Interviewer: The target is a pyridoxamine 5'-phosphate oxidase family protein from an unclassified Allomuricauda, possibly one domain of it: MNTLNYNENPEGLLKIKRLVEKEKTVMVASNLGKIPFAVCPMVLQQIDKQGDLWFFVSRTSGLFEDIERDNRVQILYNDQEELNYLSLFGNATHIVDTQKRKALWKPSLNNWFDGVEDSDIVLINVRIVNAFFWDANDNNYASTPKQNKSDASNNDDLGTEKGFIKL

The starting minibinder has 83 residues: SEKEEIVDLMMKIAEKEGGDLTSGKAMSAARQIVTDYDKKVEAGEDDDEDAEEEREAARIALEAADNDDLYDEAYREYKRLQQ

This is the structural model for those sequences.
Amino acid sequence: MNTLNYNENPEGLLKIKRLVEKEKTVMVASNLGKIPFAVCPMVLQQIDKQGDLWFFVSRTSGLFEDIERDNRVQILYNDQEELNYLSLFGNATHIVDTQKRKALWKPSLNNWFDGVEDSDIVLINVRIVNAFFWDANDNNYASTPKQNKSDASNNDDLGTEKGFIKL
Amino acid sequence: SEKEEIVDLMMKIAEKEGGDLTSGKAMSAARQIVTDYDKKVEAGEDDDEDAEEEREAARIALEAADNDDLYDEAYREYKRLQQ
Repeated sequence: MNTLNYNENPEGLLKIKRLVEKEKTVMVASNLGKIPFAVCPMVLQQIDKQGDLWFFVSRTSGLFEDIERDNRVQILYNDQEELNYLSLFGNATHIVDTQKRKALWKPSLNNWFDGVEDSDIVLINVRIVNAFFWDANDNNYASTPKQNKSDASNNDDLGTEKGFIKL
Repeated sequence: SEKEEIVDLMMKIAEKEGGDLTSGKAMSAARQIVTDYDKKVEAGEDDDEDAEEEREAARIALEAADNDDLYDEAYREYKRLQQ
């Protein structure tokens, strides 16, 4: 089993950006010190140049309240078509930024909000601290000899690449 | 010390917001301070030394969040001082 370790920020960030570009809906776990912790689906609006994740949330939601008490979140990304998965740990914060809100706004959000000026809209920034990934897309061929791949730290026995990223 | 800088920042934020500051609100306010300052610098508008100091304290608090011990210690001290 090959496990990559990305301790240098540029390469780890590039890996996250490559895996995430295809997925818009993620599961966000909050209130992580409580059992059971809370989980809700959220639509990822952007991963920016710094590698931060951006979301819209309602001021009336449980996620909004959870972040006010404890910023720590675990974000679970699943792309079944590409067989790419991420578990992202980060710190979530509420941000007031009218320019960013308008730039990220899409008409489909009218299903949840009364337009871009809805007073319940809150931006969430998530600063990623670390991540673990599974990437089977490039190495999904079972015919590759496992012993040869065991000499390469970035591939597993089934061709799935996985690794830890510290940003 | 960095703990003292974070506590001082939390005290200033609480004063501006009317007192009742939770740990998550403190971090959100710190992120807001950095964001607002960096936008002003990007626009070429501000080299105010007081704002730069506040931005640096906020940056320290946000980095301490990756080390739960320091941020959490600062918040516990802030809460103790509020009694």

Where do they meet?

Designer: Mainly where binder helix 2 crosses the target's helical E68, strand residues N91, T93 and H94, and the loop from I95 to D97. Nothing here is measured in a lab; structures and outcomes alike are computed.

Interviewer: Is R31K+D36S+A65P predicted to outperform the starting design?

Designer: No, it underperforms badly, with no reliable pose. Binder R31 lay against target T93 and I95, while D36 and A65 only grazed the target. Proline may disrupt helix 3, but the three effects can't be separated.

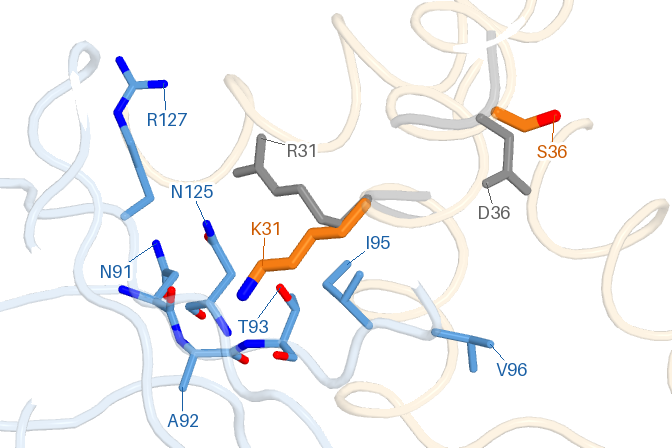
R31K and D36S overlaid on the earlier pose near target T93, I95 and V96, with old side chains gray, new ones orange and target residues blue. Only one of the repeated predictions is pictured each time, with dashes for its possible hydrogen bonds; the text follows the consensus of the predictions, so the two can differ.

Interviewer: Can S28N+A65V+D68I out-bind the starting design?

Designer: No, it is predicted to fall far short, and its placement is uncertain. Binder S28 nestled against target T93 and H94, hydrogen-bonding to the H94 backbone. Asparagine may fit poorly there, though it isn't changed alone.

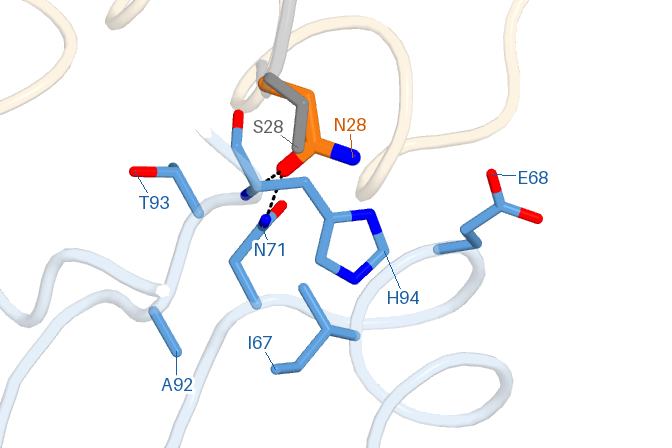
S28N beside target T93 and H94.

Interviewer: Claim: M27F and the starting design bind about equally. True or false?

Designer: False; predicted binding is far worse, without a dependable pose. Binder M27 rested on target N71, N91 and T93. In this setting, a rigid ring may not settle where flexible methionine does.

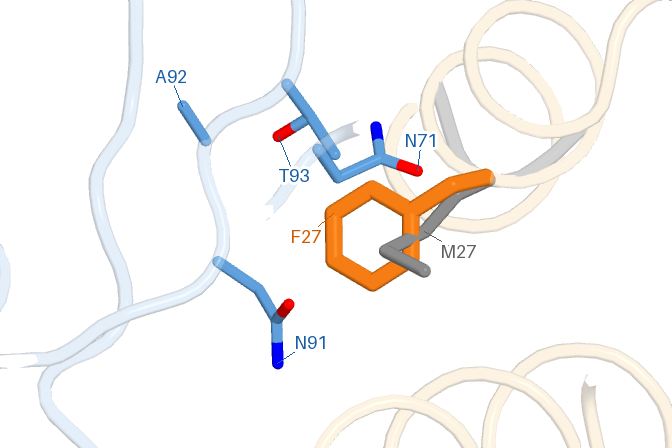
M27F overlaid on the earlier pose, near target N71, N91 and T93.

Interviewer: What happens to affinity with S28K+Q32V+D68S?

Designer: Predicted affinity falls sharply, and no clear docking emerges. Binder S28 and Q32 hydrogen-bonded to the target backbone at H94 and V96. Valine's side chain cannot do that and lysine is much longer than serine, so either could contribute.

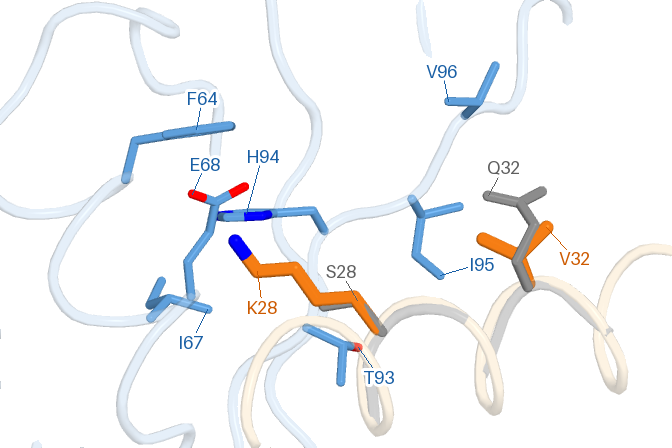
S28K and Q32V overlaid on the earlier pose, near target H94 and V96.

Interviewer: True or false: G24K+M27N+Q32W changes binding very little.

Designer: False; modelled binding deteriorates greatly, leaving no trustworthy pose. Binder G24 made a backbone-to-backbone hydrogen bond with target E68, an approach lysine might obstruct. The contacts of binder M27 and Q32 are also at stake.

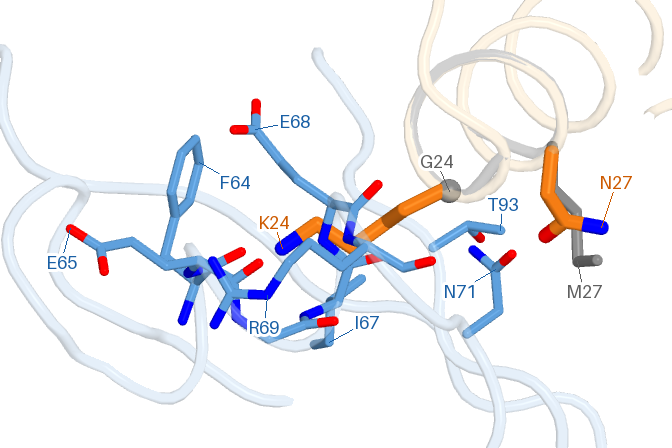
G24K and M27N overlaid on the earlier pose, near target E68, N71 and T93.

Interviewer: What is the expected outcome of Q32S?

Designer: Likely much impaired, with the binder's position unresolved. Glutamine both touched target V96 and hydrogen-bonded to its backbone. Serine is polar too, but probably too short.

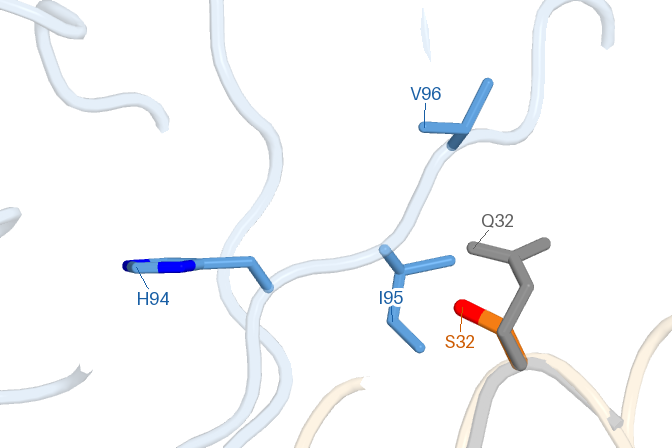
Q32S overlaid on the earlier pose, near target V96.

Interviewer: Does A65V outperform the starting design?

Designer: No, it is predicted to underperform. Alanine only brushed target N91. Valine presses against it, but binder M27 loses its own N91 contact, so the two may compete for space here.

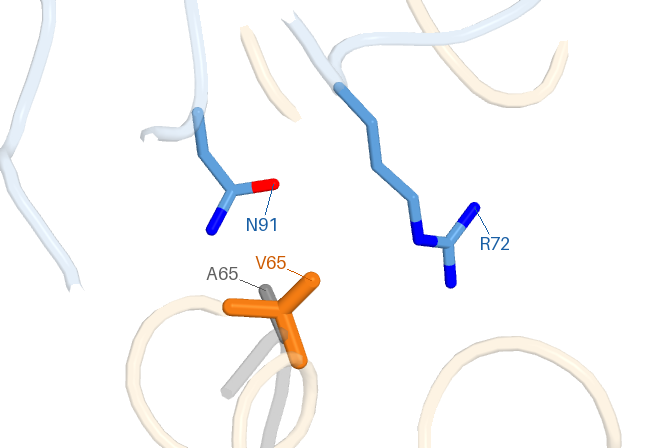
A65V beside target R72 and N91.

Interviewer: Can T22Y+M27S+D68E out-bind the starting design?

Designer: No, it falls far short in the prediction, with no settled arrangement. Binder T22 hydrogen-bonded to the target's E68 backbone. Tyrosine may be too large to repeat that, and serine offers less packing surface than binder M27. Neither is isolated.

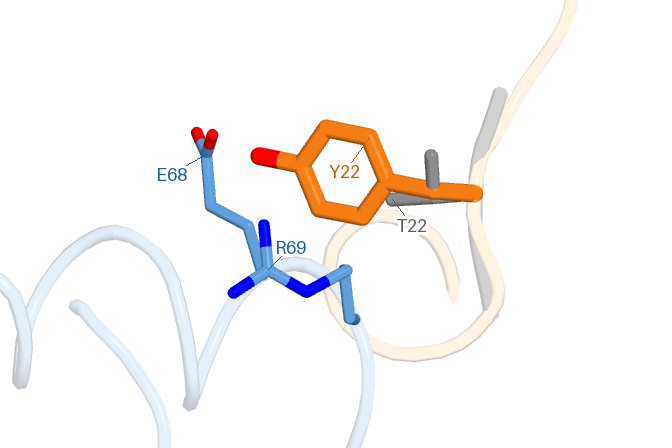
T22Y overlaid on the earlier pose, near target E68 and R69.

Interviewer: Claim: Q32K binds about as well as the starting design.

Designer: False; computed binding is far worse and the pose unreliable. Lysine has the length serine lacks, which suggests that glutamine's neutral amide matters at target V96, as well as its reach.

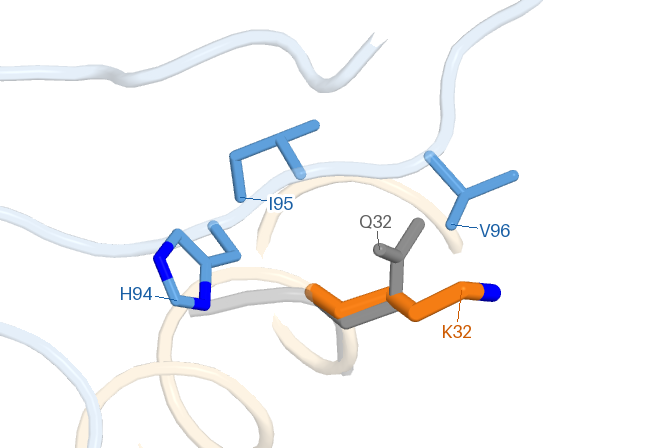
Q32K overlaid on the earlier pose, near target I95 and V96.

Interviewer: What happens to affinity with D36A+D66L+D72G?

Designer: It is expected to drop steeply, with no convincing complex. Binder D66 leaned on target V129, while binder D36 and D72 were peripheral. Leucine might seem to suit valine, but glycine could loosen helix 4; the contacts don't identify a cause.

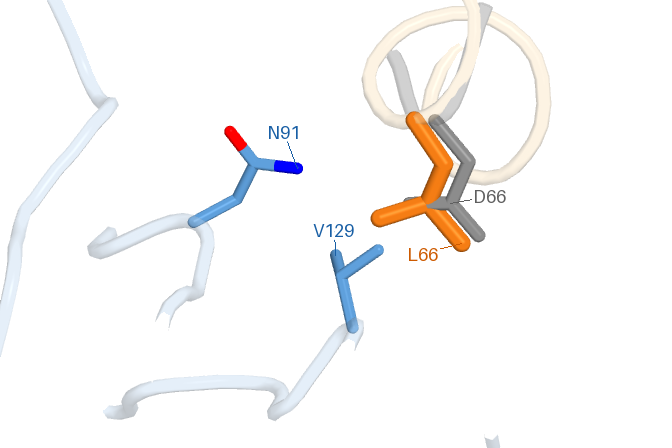
D66L overlaid on the earlier pose, near target N91 and V129.

Interviewer: True or false: M27R+Q32L+D66F changes binding very little.

Designer: False; predicted binding deteriorates severely and the docking is doubtful. All three binder positions touched the target. Losing the amide that bonded to target V96 fits the earlier steps, though the other changes may contribute.

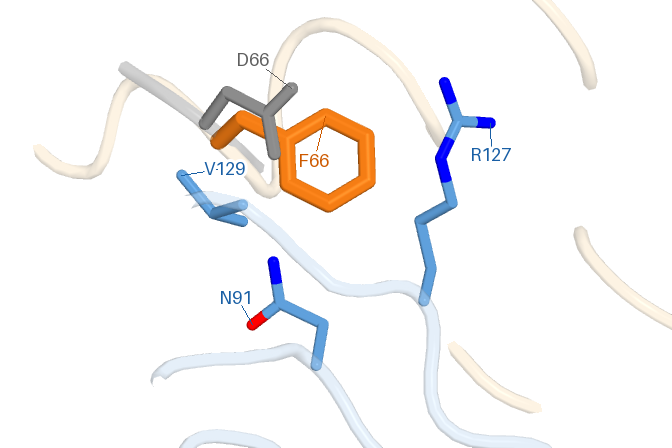
D66F overlaid on the earlier pose, near target R127 and V129.

Interviewer: What should we expect from S28D?

Designer: Likely comparable binding, in a different pose. Aspartate trades serine's contacts with target T93 and H94 for a salt bridge to target R127. The starting design remains the best design so far.

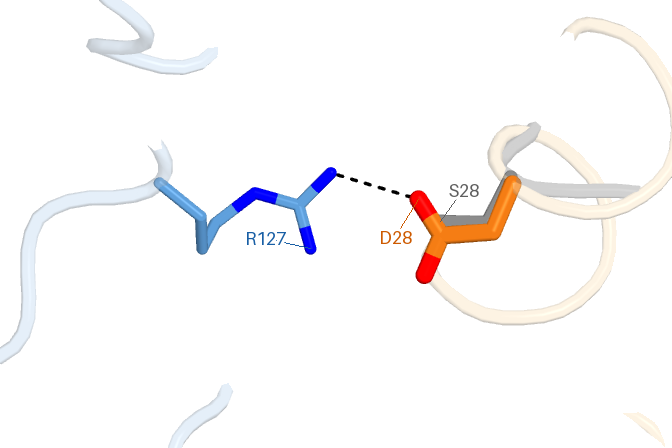
S28D with target R127, the old binder overlaid on the new pose.

Interviewer: Does D68N outperform it?

Designer: Yes, in the prediction, and it becomes the best design so far. The change removes a negative charge from binder helix 4. Neither residue touches the target consistently, so contacts don't explain the gain.

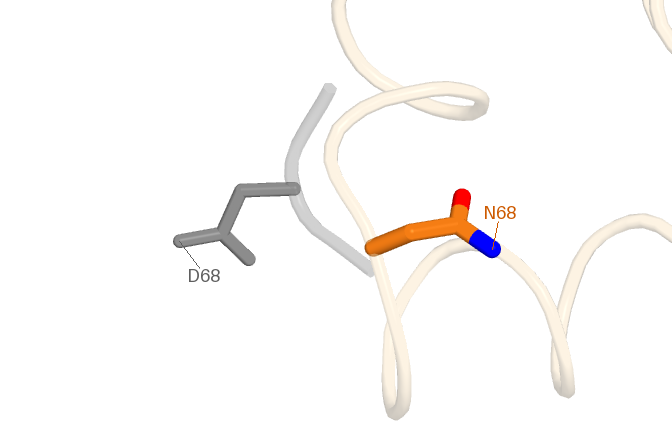
D68N, the old binder overlaid on the new pose, with no target residue close enough to draw.

Interviewer: Can adding M27F+T35Y+D38E out-bind that design?

Designer: Yes, it is predicted to, and all three carry forward. Binder T35 only skimmed target I95 and D97; tyrosine covers both, reaches target W54 and hydrogen-bonds to D97. Binder F27 keeps methionine's partners, and E38 grazes target Q50. Binder D72 gains a salt bridge with target R72, while binder G24 and A65 lose backbone hydrogen bonds to target N71 and N91, respectively.

Tyrosine is a plausible contributor, but isn't isolated. M27F fared badly alone, so its effect seems to depend on context.

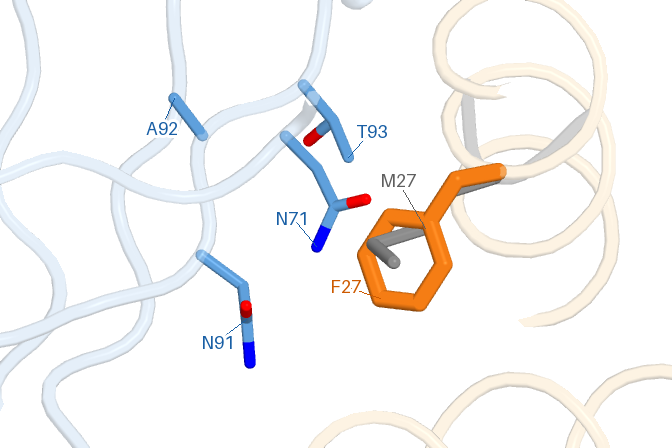
M27F beside target N71, N91 and T93.

Interviewer: Claim: adding S23A leaves binding about equal.

Designer: False; modelled binding is worse, so it is set aside. Both residues lightly touch target E68 and R69. Binder Q32 gains contact with target I95, but binder D72 loses its salt bridge to target R72, which may explain the decline.

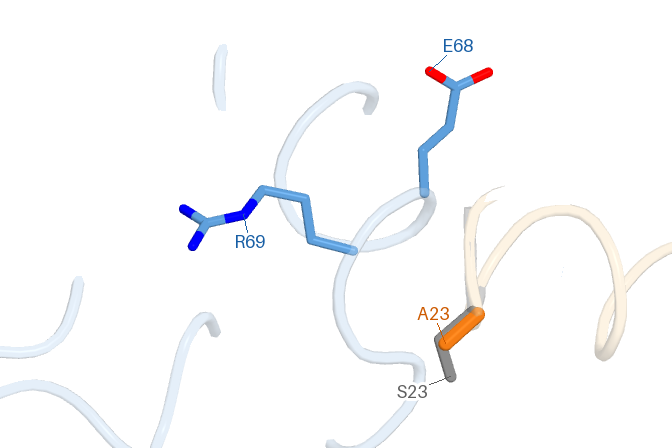
S23A beside target E68 and R69.

Interviewer: What happens to affinity when S23A+R31N+A65V enters the best design so far?

Designer: Predicted affinity rises, and all three are kept. Binder R31 had a salt bridge with target D52 and lay on T93 and I95, but sat near the like-charged target R127. Asparagine gives up the bridge and I95, removes that possible repulsion and hydrogen-bonds to T93. Binder A23 and V65 make only light contact, while binder Q32 gains target I95 and binder N68 hydrogen-bonds to target N91.

S23A and A65V each did worse alone on earlier designs. R31N may outweigh them, or the three may cooperate.

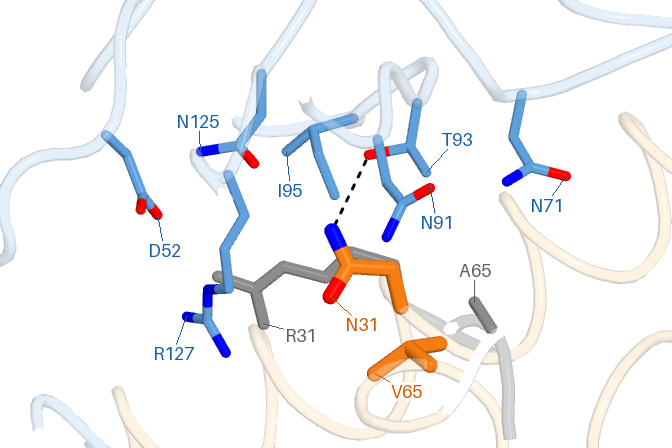
R31N and A65V near target D52, N91, T93 and R127.

Interviewer: Which design is best overall?

Designer: That one, S23A+M27F+R31N+T35Y+D38E+A65V+D68N, with a confidently modelled interface and far better predicted binding than the start: SEKEEIVDLMMKIAEKEGGDLTAGKAFSAANQIVYDYEKKVEAGEDDDEDAEEEREAARIALEAVDNNDLYDEAYREYKRLQQ

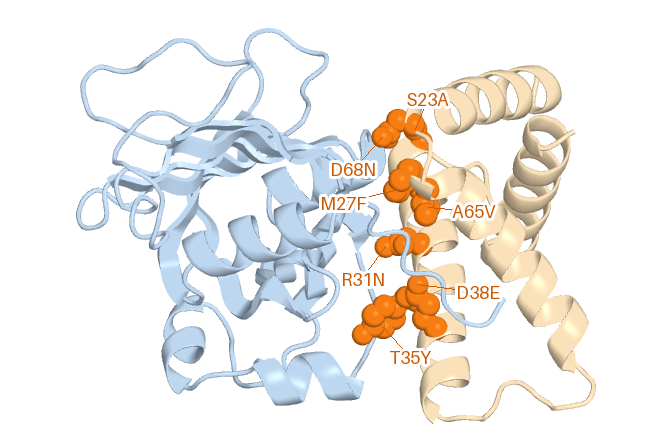
The final complex, target pale blue and binder pale orange, with side chains that differ from the start as orange spheres.

Interviewer: What does this target want from a binder?

Designer: The predictions favor a helix that hydrogen-bonds to the target's exposed backbone: binder T22, G24 and K25 at E68, S28 at H94, and Q32 at V96. Glutamine at 32 has the clearest support, since both single replacements fare far worse.

Around these, the favored design has hydrophobic F27 over target N71, N91 and T93, neutral N31 at T93, and aromatic Y35 across W54, I95 and D97, though all three arrive alongside other changes. At the edges, binder K39 and D72 pair with target D97 and R72, binder N68 bonds to target N91, and binder Y37, E38 and L62 rest on target L4.

The predictions discourage shortening or charging binder position 32 and, less certainly, adding bulk at 22, 24 or 28. They also caution against judging positions 23, 27 and 65 from single changes, since residues disfavored alone appear in the best combination.